Nanobody mutations against a bacterial PqqD family protein

The target was a bacterial protein of the PqqD family, and the sequence used may be just one domain of it. Its modelled binding site spanned a set of strands and the neighbouring helices.

Target sequence: MTGTLSLRSTVVAGEGQVSSDIGGEVAILDLKAGTYYGLEGIGARVWELIQQPRRVCEIRDALLEEYEVEPGRCERDLLALFRRMSDEGLVEIRN

Starting nanobody: QVQLVESGGGSVQAGGSLRLSCAASGNTLDIEMFGWFRQAPGKEREGVAALNTDNGRTYYADSVKGRFTVSLDNAKNTVYLQMNSLKPEDTALYYCAAITGIPLGRWDSEKGYDYWGQGTQVTVSA

Residues are numbered sequentially along each chain, not by an antibody scheme. The target's strands presented Glu25, Ala27 and Tyr36 through Leu39, followed by Glu40 in a loop. Its helices contributed Ile42, Arg73, Arg76, Asp77, Ala80, Leu81, Arg84 and Met85, with Leu90 in a loop beyond.

All structures and binding effects here were predicted by computer, and none is an experimental finding. Each mutant was made from, and compared with, the incumbent, meaning the best design up to that point. Mutations always refer to the nanobody.

Mutant 1. Owing to R57H, Y59F, L104N and G112S, the complex was predicted to weaken. In CDR2, Arg57 had formed a salt bridge with target Glu25, and Tyr59 a hydrogen bond with target Glu40. In CDR3, Leu104 had rested against the target's Tyr37, Leu39, Leu81, Arg84, Met85 and Leu90, while Gly112 had no stable contact. The mutant could not be placed reliably. Losing a charge, a hydroxyl and a hydrophobic anchor could each have contributed.

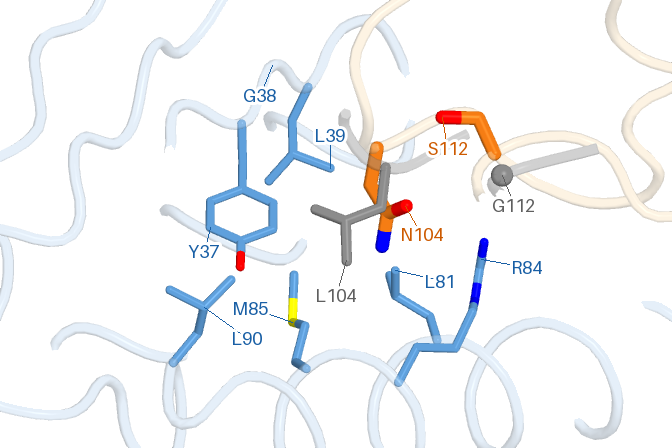
L104N and G112S near target Tyr37, Leu39 and Met85, with the mutant laid onto the earlier pose, old side chains in gray, new ones in orange and target residues in blue. These views use one predicted model apiece and draw its polar contacts as dashes; the text goes by what most predictions agree on, which may be fewer bonds.

Mutant 2. When N52F was applied, contact with the target was expected to weaken. Asn52 in CDR2 had hydrogen-bonded to target Glu40, and with phenylalanine no dependable binding mode emerged. A bulky nonpolar ring probably fitted poorly beside that carboxylate.

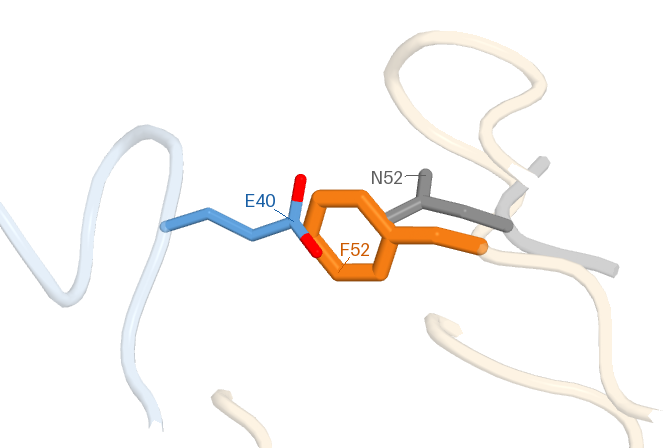
N52F beside target Glu40.

Mutant 3. The predicted affinity of the mutant carrying D30T, N52F, I102L and G105L was lower than the incumbent's, and its position on the target was uncertain. Asp30 in CDR1 had paired with target Arg73 and Arg76, which neutral threonine could not do in the same way. In CDR3, Ile102 had lain against target Asp77 and Leu81, and Gly105 had made a backbone-to-backbone hydrogen bond with target Gly38. Since N52F was unfavorable alone, little could be concluded about the other mutations.

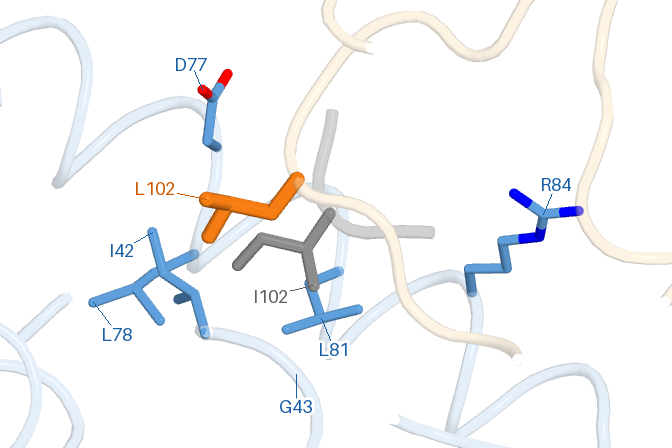
I102L among target Ile42, Asp77, Leu81 and Arg84.

Mutant 4. With L29E, E32Y, T100V and P103N, the modelled complex weakened and had no well-defined arrangement. Glu32 in CDR1 gave up the charge behind its salt bridge to target Arg73. The other residues had only grazed the target: Leu29 at Arg73, Thr100 at Asp77, and Pro103 at Gly38 and Leu39. Replacing the proline may also have loosened CDR3.

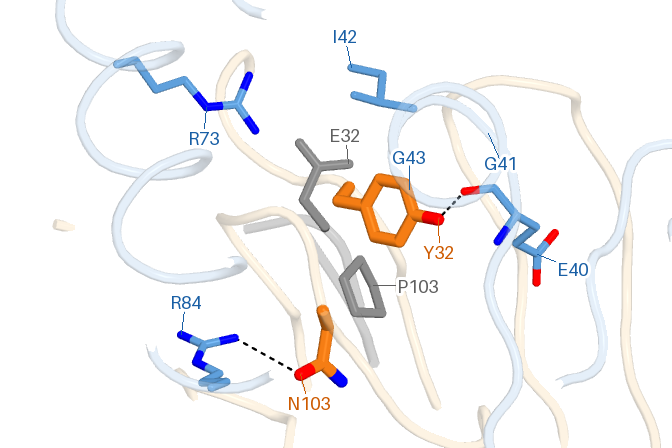
P103N and E32Y with target Glu40, Ile42, Arg73 and Arg84.

Mutant 5. Once D30Q, T100N, I102T and G105T were introduced, contact with the target was predicted to weaken. No trustworthy pose was found. Glutamine removed the charge that Asp30 had offered the target's arginines, and Thr102 was smaller and more polar than the isoleucine beside target Leu81. Thr105 added a branched side chain where the backbone had met target Gly38. Any of these might have mattered, as might the change at lightly engaged position 100.

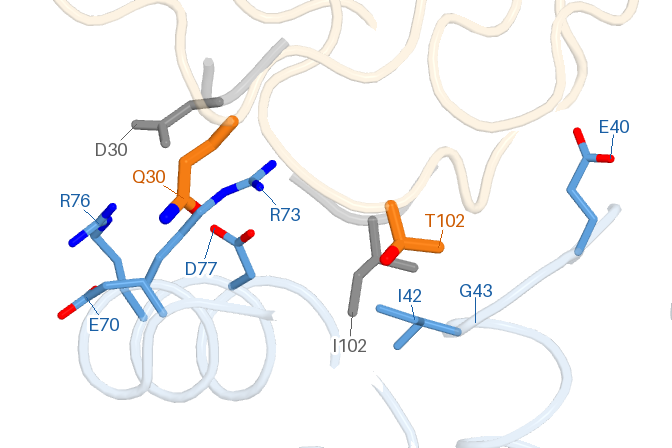
I102T and D30Q near target Ile42, Arg73, Arg76 and Asp77, with the mutant laid onto the earlier pose.

Mutant 6. For T100N, L104V, G105I and G112S together, computed affinity fell below the incumbent's, and the docking was unresolved. Valine had less reach than Leu104 into the hydrophobic patch around target Leu39 and Met85. Isoleucine may also have hindered the close backbone approach of Gly105 to target Gly38. Positions 100 and 112 had little direct contact to lose.

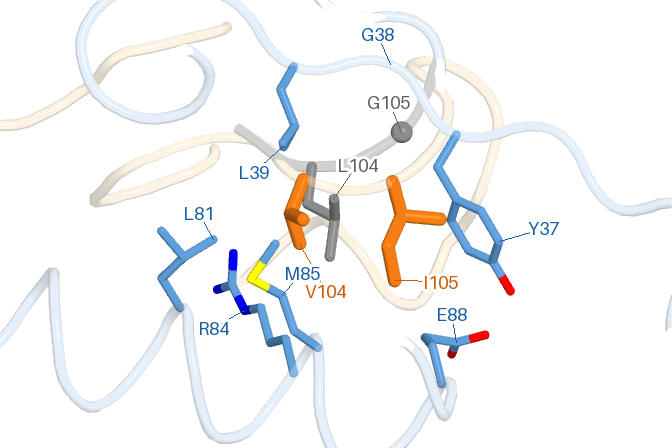
L104V and G105I beside target Tyr37, Gly38, Leu39 and Met85.

Mutant 7. Owing to L29F, T53R, T100S and P103N, the complex was expected to weaken, and it lacked a credible pose. The old contacts did not explain this, since Thr53 in CDR2 made no lasting contact and the others only brushed the target. An effect on loop shape was possible.

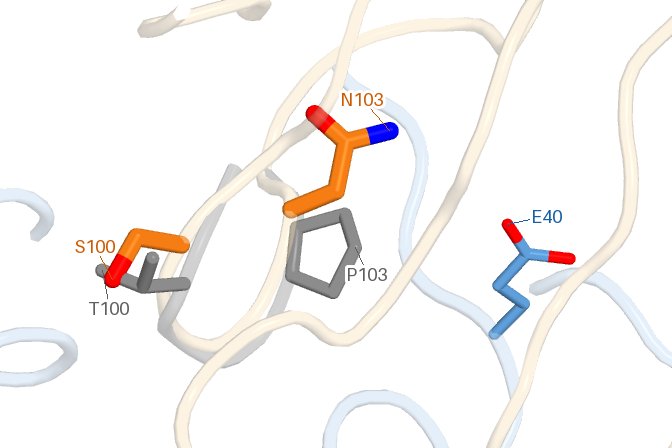
P103N and T100S, shown with target Glu40.

Mutant 8. When E32Y, N55G, T100V and P103N were applied, modelled contact with the target weakened. The nanobody again had no clear placement. This set repeated much of mutant 4, including removal of the Glu32 charge facing target Arg73, so the shared mutations came under suspicion as a group. Asn55 in CDR2 had only skimmed target Glu40.

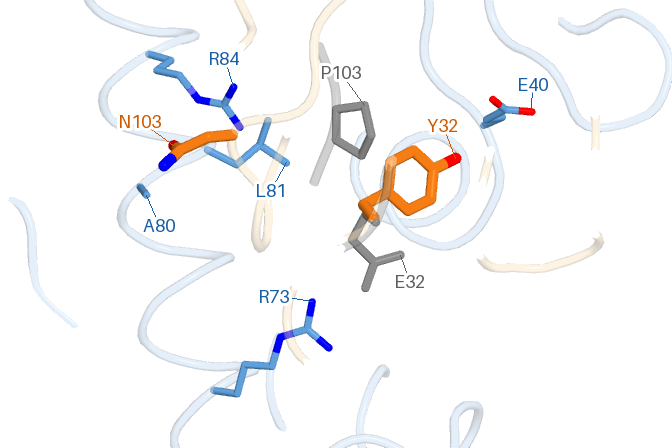
E32Y and P103N near target Glu40, Arg73 and Arg84, with the mutant laid onto the earlier pose.

Mutant 9. The L29Y, E32D, G101A and I102V mutant had a lower predicted affinity than the incumbent, with no convincing pose. Asp32 kept the charge but shortened the reach toward target Arg73, and Val102 offered less surface to target Leu81. Positions 29 and 101, previously in light contact with target Arg73 and Asp77 respectively, both gained bulk. Several modest changes in fit may have added up.

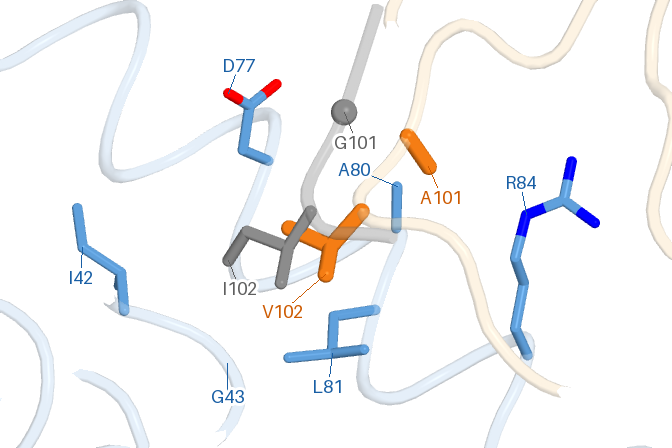
I102V and G101A among target Ile42, Asp77, Leu81 and Arg84.

Mutant 10. Owing to E32R, M33Y, T100Y and R106F, the complex was predicted to strengthen, and this mutant became the incumbent. Position 32 exchanged its salt bridge to target Arg73 for one to Asp77, while lying against Arg73 despite their like charges. Tyr33 in CDR1 hydrogen-bonded to target Glu40, which methionine had hardly reached. In CDR3, Phe106 covered target Tyr37 and Gly38, whereas arginine had leaned on Tyr36, and Tyr100 lightly met target Arg84. A ring lying over the strand and new partners for the acids plausibly outweighed two losses: Asp30's backbone bond to target Arg73 and Leu104's packing against target Leu81. No mutation could be credited alone.

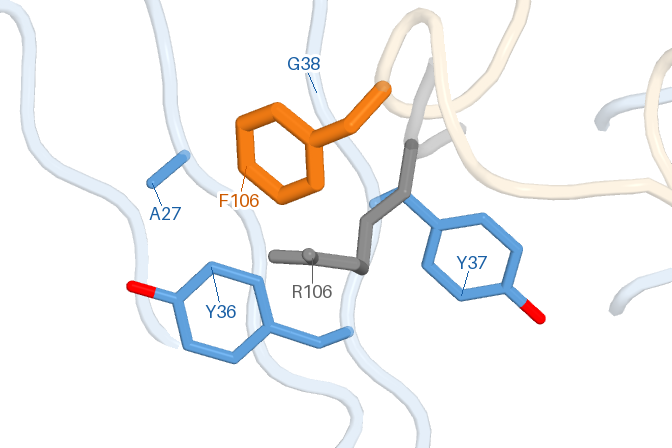
R106F beside target Ala27, Tyr36, Tyr37 and Gly38.

Mutant 11. With Y33N, Y59K, L104F and G105K in place, contact with the target was expected to weaken. The shorter Asn33 lost the hydrogen bond to target Glu40, and Lys59 traded another for a salt bridge to target Glu25. Phe104 touched more of the hydrophobic patch and took over the backbone bond to target Gly38, leaving Lys105 scarcely engaged. Salt bridges from Asp30 to target Arg76 and from Lys111 to target Glu88 also vanished. The broader packing apparently did not repay these losses.

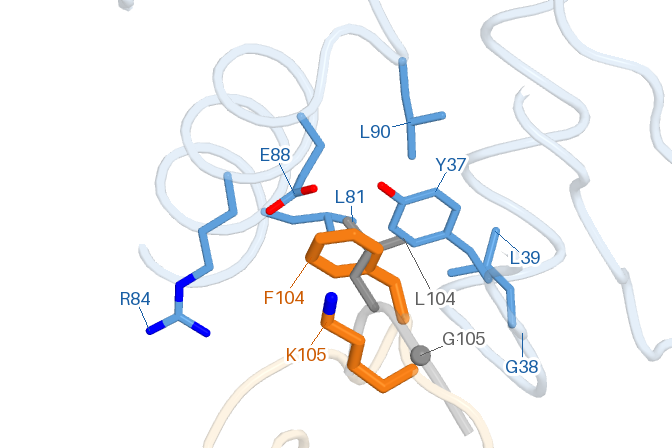
L104F and G105K among target Tyr37, Gly38, Leu39, Leu81 and Glu88.

Mutant 12. With Y33W, D54E, G101R and F106Y, predicted affinity was far lower than the incumbent's, and no reliable pose remained. Tryptophan removed the hydroxyl available to target Glu40, while Tyr106 added one to the ring covering target Tyr37 and Gly38. Arg101 put a long cation where glycine had sat near target Asp77 and Arg84, so crowding was plausible. Asp54 in CDR2 had been only marginally in touch with target Arg73.

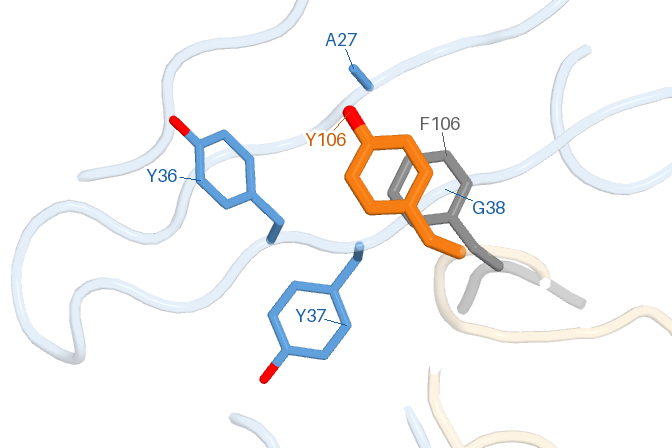
F106Y beside target Ala27, Tyr36, Tyr37 and Gly38.

Mutant 13. Owing to L29Q, D54E, Y59R and I99P, the modelled complex strengthened, and all four were carried forward. Arg59 formed salt bridges with both target Glu25 and Glu40, where tyrosine had offered a hydrogen bond to Glu40. This pairing was the most evident explanation, though it was not tested alone. Gln29, Glu54 and Pro99 lost their predecessors' faint contacts. Elsewhere, Tyr100 settled against target Ala80, and Lys111 exchanged its salt bridge with target Glu88 for packing against Tyr37.

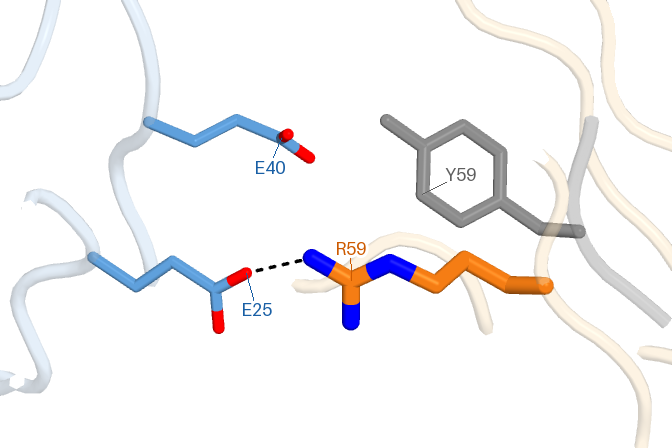
Y59R with target Glu25 and Glu40.

Mutant 14. When Y33R, R59Y, Y100V and P103N were applied, contact with the target was predicted to weaken sharply. Arg33 replaced a hydrogen bond and packing at target Glu40 with a salt bridge, but Arg57 lost its own bridge to that residue. Tyr59 could offer only hydrogen bonds and packing to the glutamate pair. Val100 lost both the packing against target Ala80 and a backbone bond to Arg84, while Asn103 stayed peripheral. Gains for Arg57 at target Gly23 and Leu104 at target Leu81 evidently did not compensate.

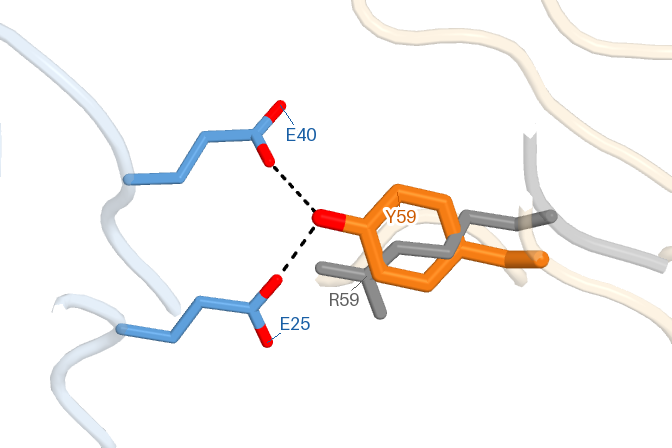
R59Y with target Glu25 and Glu40.

Mutant 15. The P103M mutant's computed affinity was higher than the incumbent's, and it took that design's place. Like proline, methionine only brushed target Gly38 and Leu39, though it also reached Glu40. Glu54 gained packing against target Ile42, while Arg57 lost its salt bridge to target Glu40. The improvement belonged to this one mutation, but its direct contacts hardly explained it. A small adjustment of CDR3 may have been responsible.

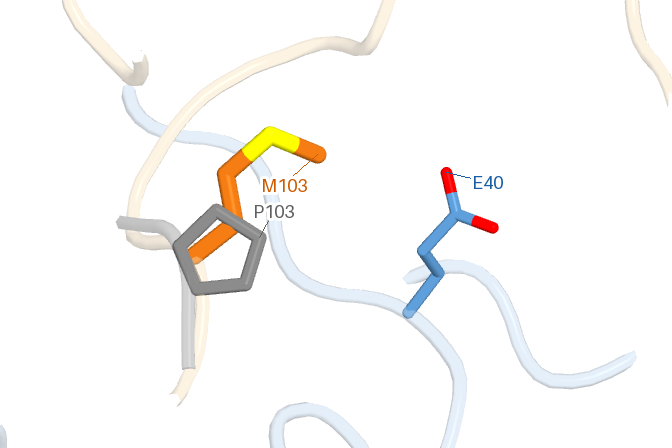
P103M beside target Glu40.

Mutant 16. Owing to R32Y, R59Y, M103N and F106R, the complex was expected to weaken greatly, and its geometry became uncertain. The set removed the charges that had paired Arg32 with target Asp77 and Arg59 with target Glu25 and Glu40. It also replaced Met103 and took away the Phe106 ring, which by then covered target Ala27, Tyr36, Tyr37 and Gly38. Disturbing both sides of the site was probably too costly.

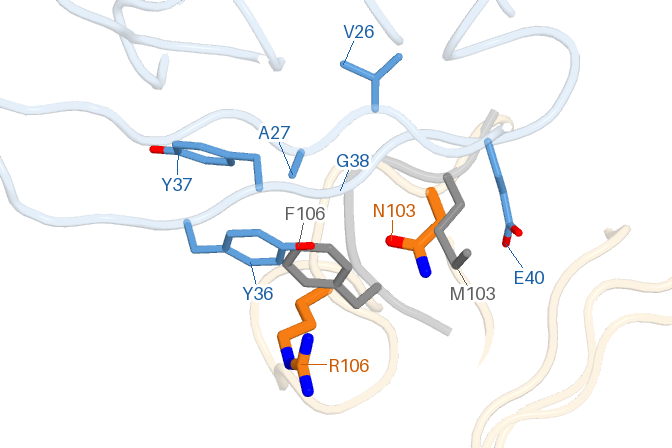
F106R and M103N near target Ala27, Tyr36, Tyr37, Gly38 and Glu40.

Mutant 17. Once R32E, R57H, G105Y and F106H were introduced, predicted contact with the target weakened greatly. Glu32 paired with target Arg73 instead of Asp77, His57 lost the salt bridge to target Glu25, and the more polar His106 kept only its packing against target Tyr36. Tyr105 lay against target Tyr37 and hydrogen-bonded to Glu88, while the backbone bond to target Gly38 passed to Leu104. Asp30 and Asn52 regained hydrogen bonds to target Arg73 and Glu40, respectively. These additions seemed to be worth less than the lost strand contacts.

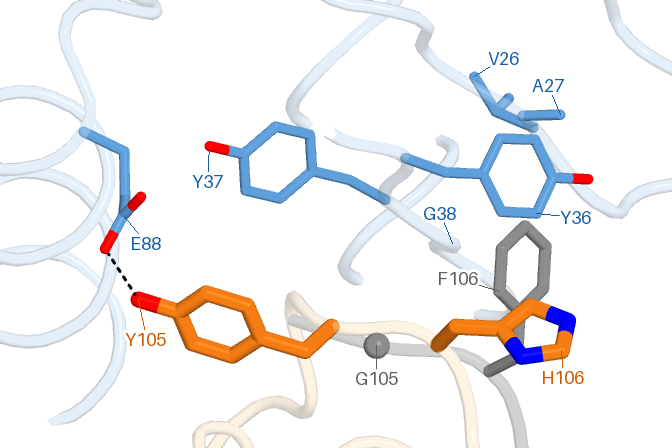
F106H and G105Y near target Ala27, Tyr36, Tyr37, Gly38 and Glu88.

Mutant 18. The N52S mutant's predicted affinity was about the same as the incumbent's, and the mutation was not kept. Asn52 now only grazed target Glu40, and serine made no stable contact. With Tyr33 and Arg59 engaging that glutamate, the amide appeared dispensable. The earlier N52F result may therefore have reflected bulk, although it came from a different background.

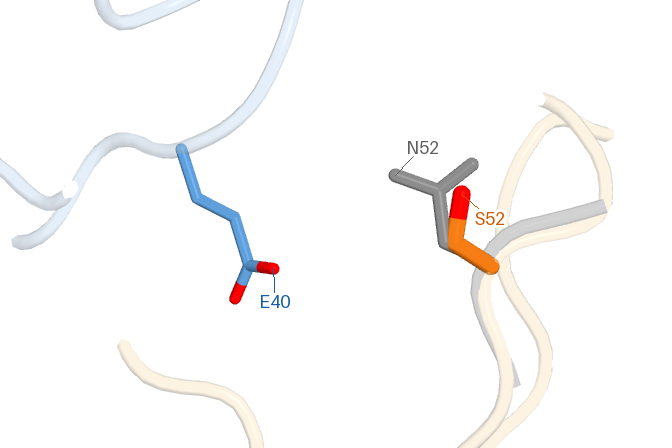
N52S beside target Glu40.

Mutant 19. With Q29F, the modelled complex held about as well as before, and the incumbent stayed. Both residues bonded to target Arg73 through their backbone, which probably explained the tolerance of such different side chains. Glu54 lost its packing against target Ile42 at no evident cost.

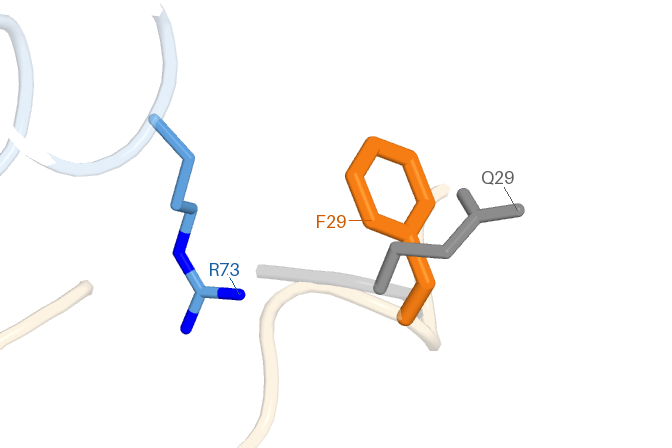
Q29F beside target Arg73.

The best design overall was mutant 15, which carried L29Q, E32R, M33Y, D54E, Y59R, I99P, T100Y, P103M and R106F. It was predicted to bind far better than the starting nanobody, with moderate confidence in the modelled interface.

Final sequence: QVQLVESGGGSVQAGGSLRLSCAASGNTQDIRYFGWFRQAPGKEREGVAALNTENGRTRYADSVKGRFTVSLDNAKNTVYLQMNSLKPEDTALYYCAAPYGIMLGFWDSEKGYDYWGQGTQVTVSA

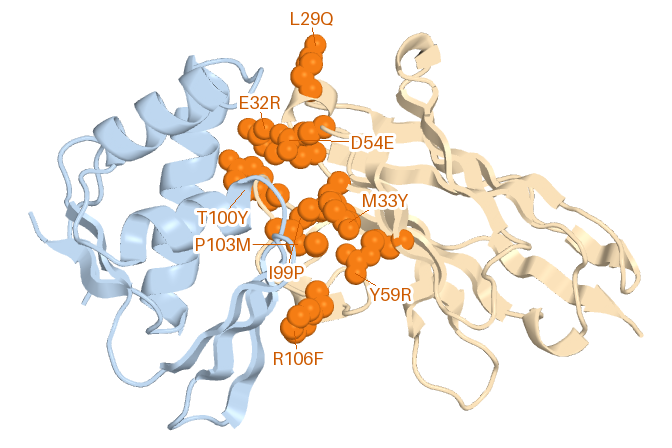
The whole final complex, with the target in pale blue, the nanobody in pale orange and side chains that differ from the start as orange spheres.

On the target's strand side, the predictions favored positive charge and hydrogen-bond donors facing the acids: nanobody Arg57 at Glu25, Arg59 at Glu25 and Glu40, and Tyr33 at Glu40. They also favored a CDR3 with Leu104 in the target's hydrophobic patch of Tyr37, Leu39, Met85 and Leu90, Gly105 bonded to the Gly38 backbone, and a nonpolar Phe106 ring over Ala27 and Tyr36 through Gly38. On the helical side, the preferred design set Ile102 against target Ile42, Asp77 and Leu81, and Tyr100 against target Ala80 and Arg84. Its Arg32 and Asp114 formed salt bridges with target Asp77 and Arg84, respectively.

Single mutations supported methionine over proline at nanobody position 103, showed latitude at 29, and suggested keeping 52 small. The remaining preferences rested on combined mutations and were less certain. On that evidence, the predictions favored avoiding smaller residues at 102 and 104, asparagine at 103, any side chain at 105, polar replacements for Phe106, and loss of the arginines facing the target's glutamates.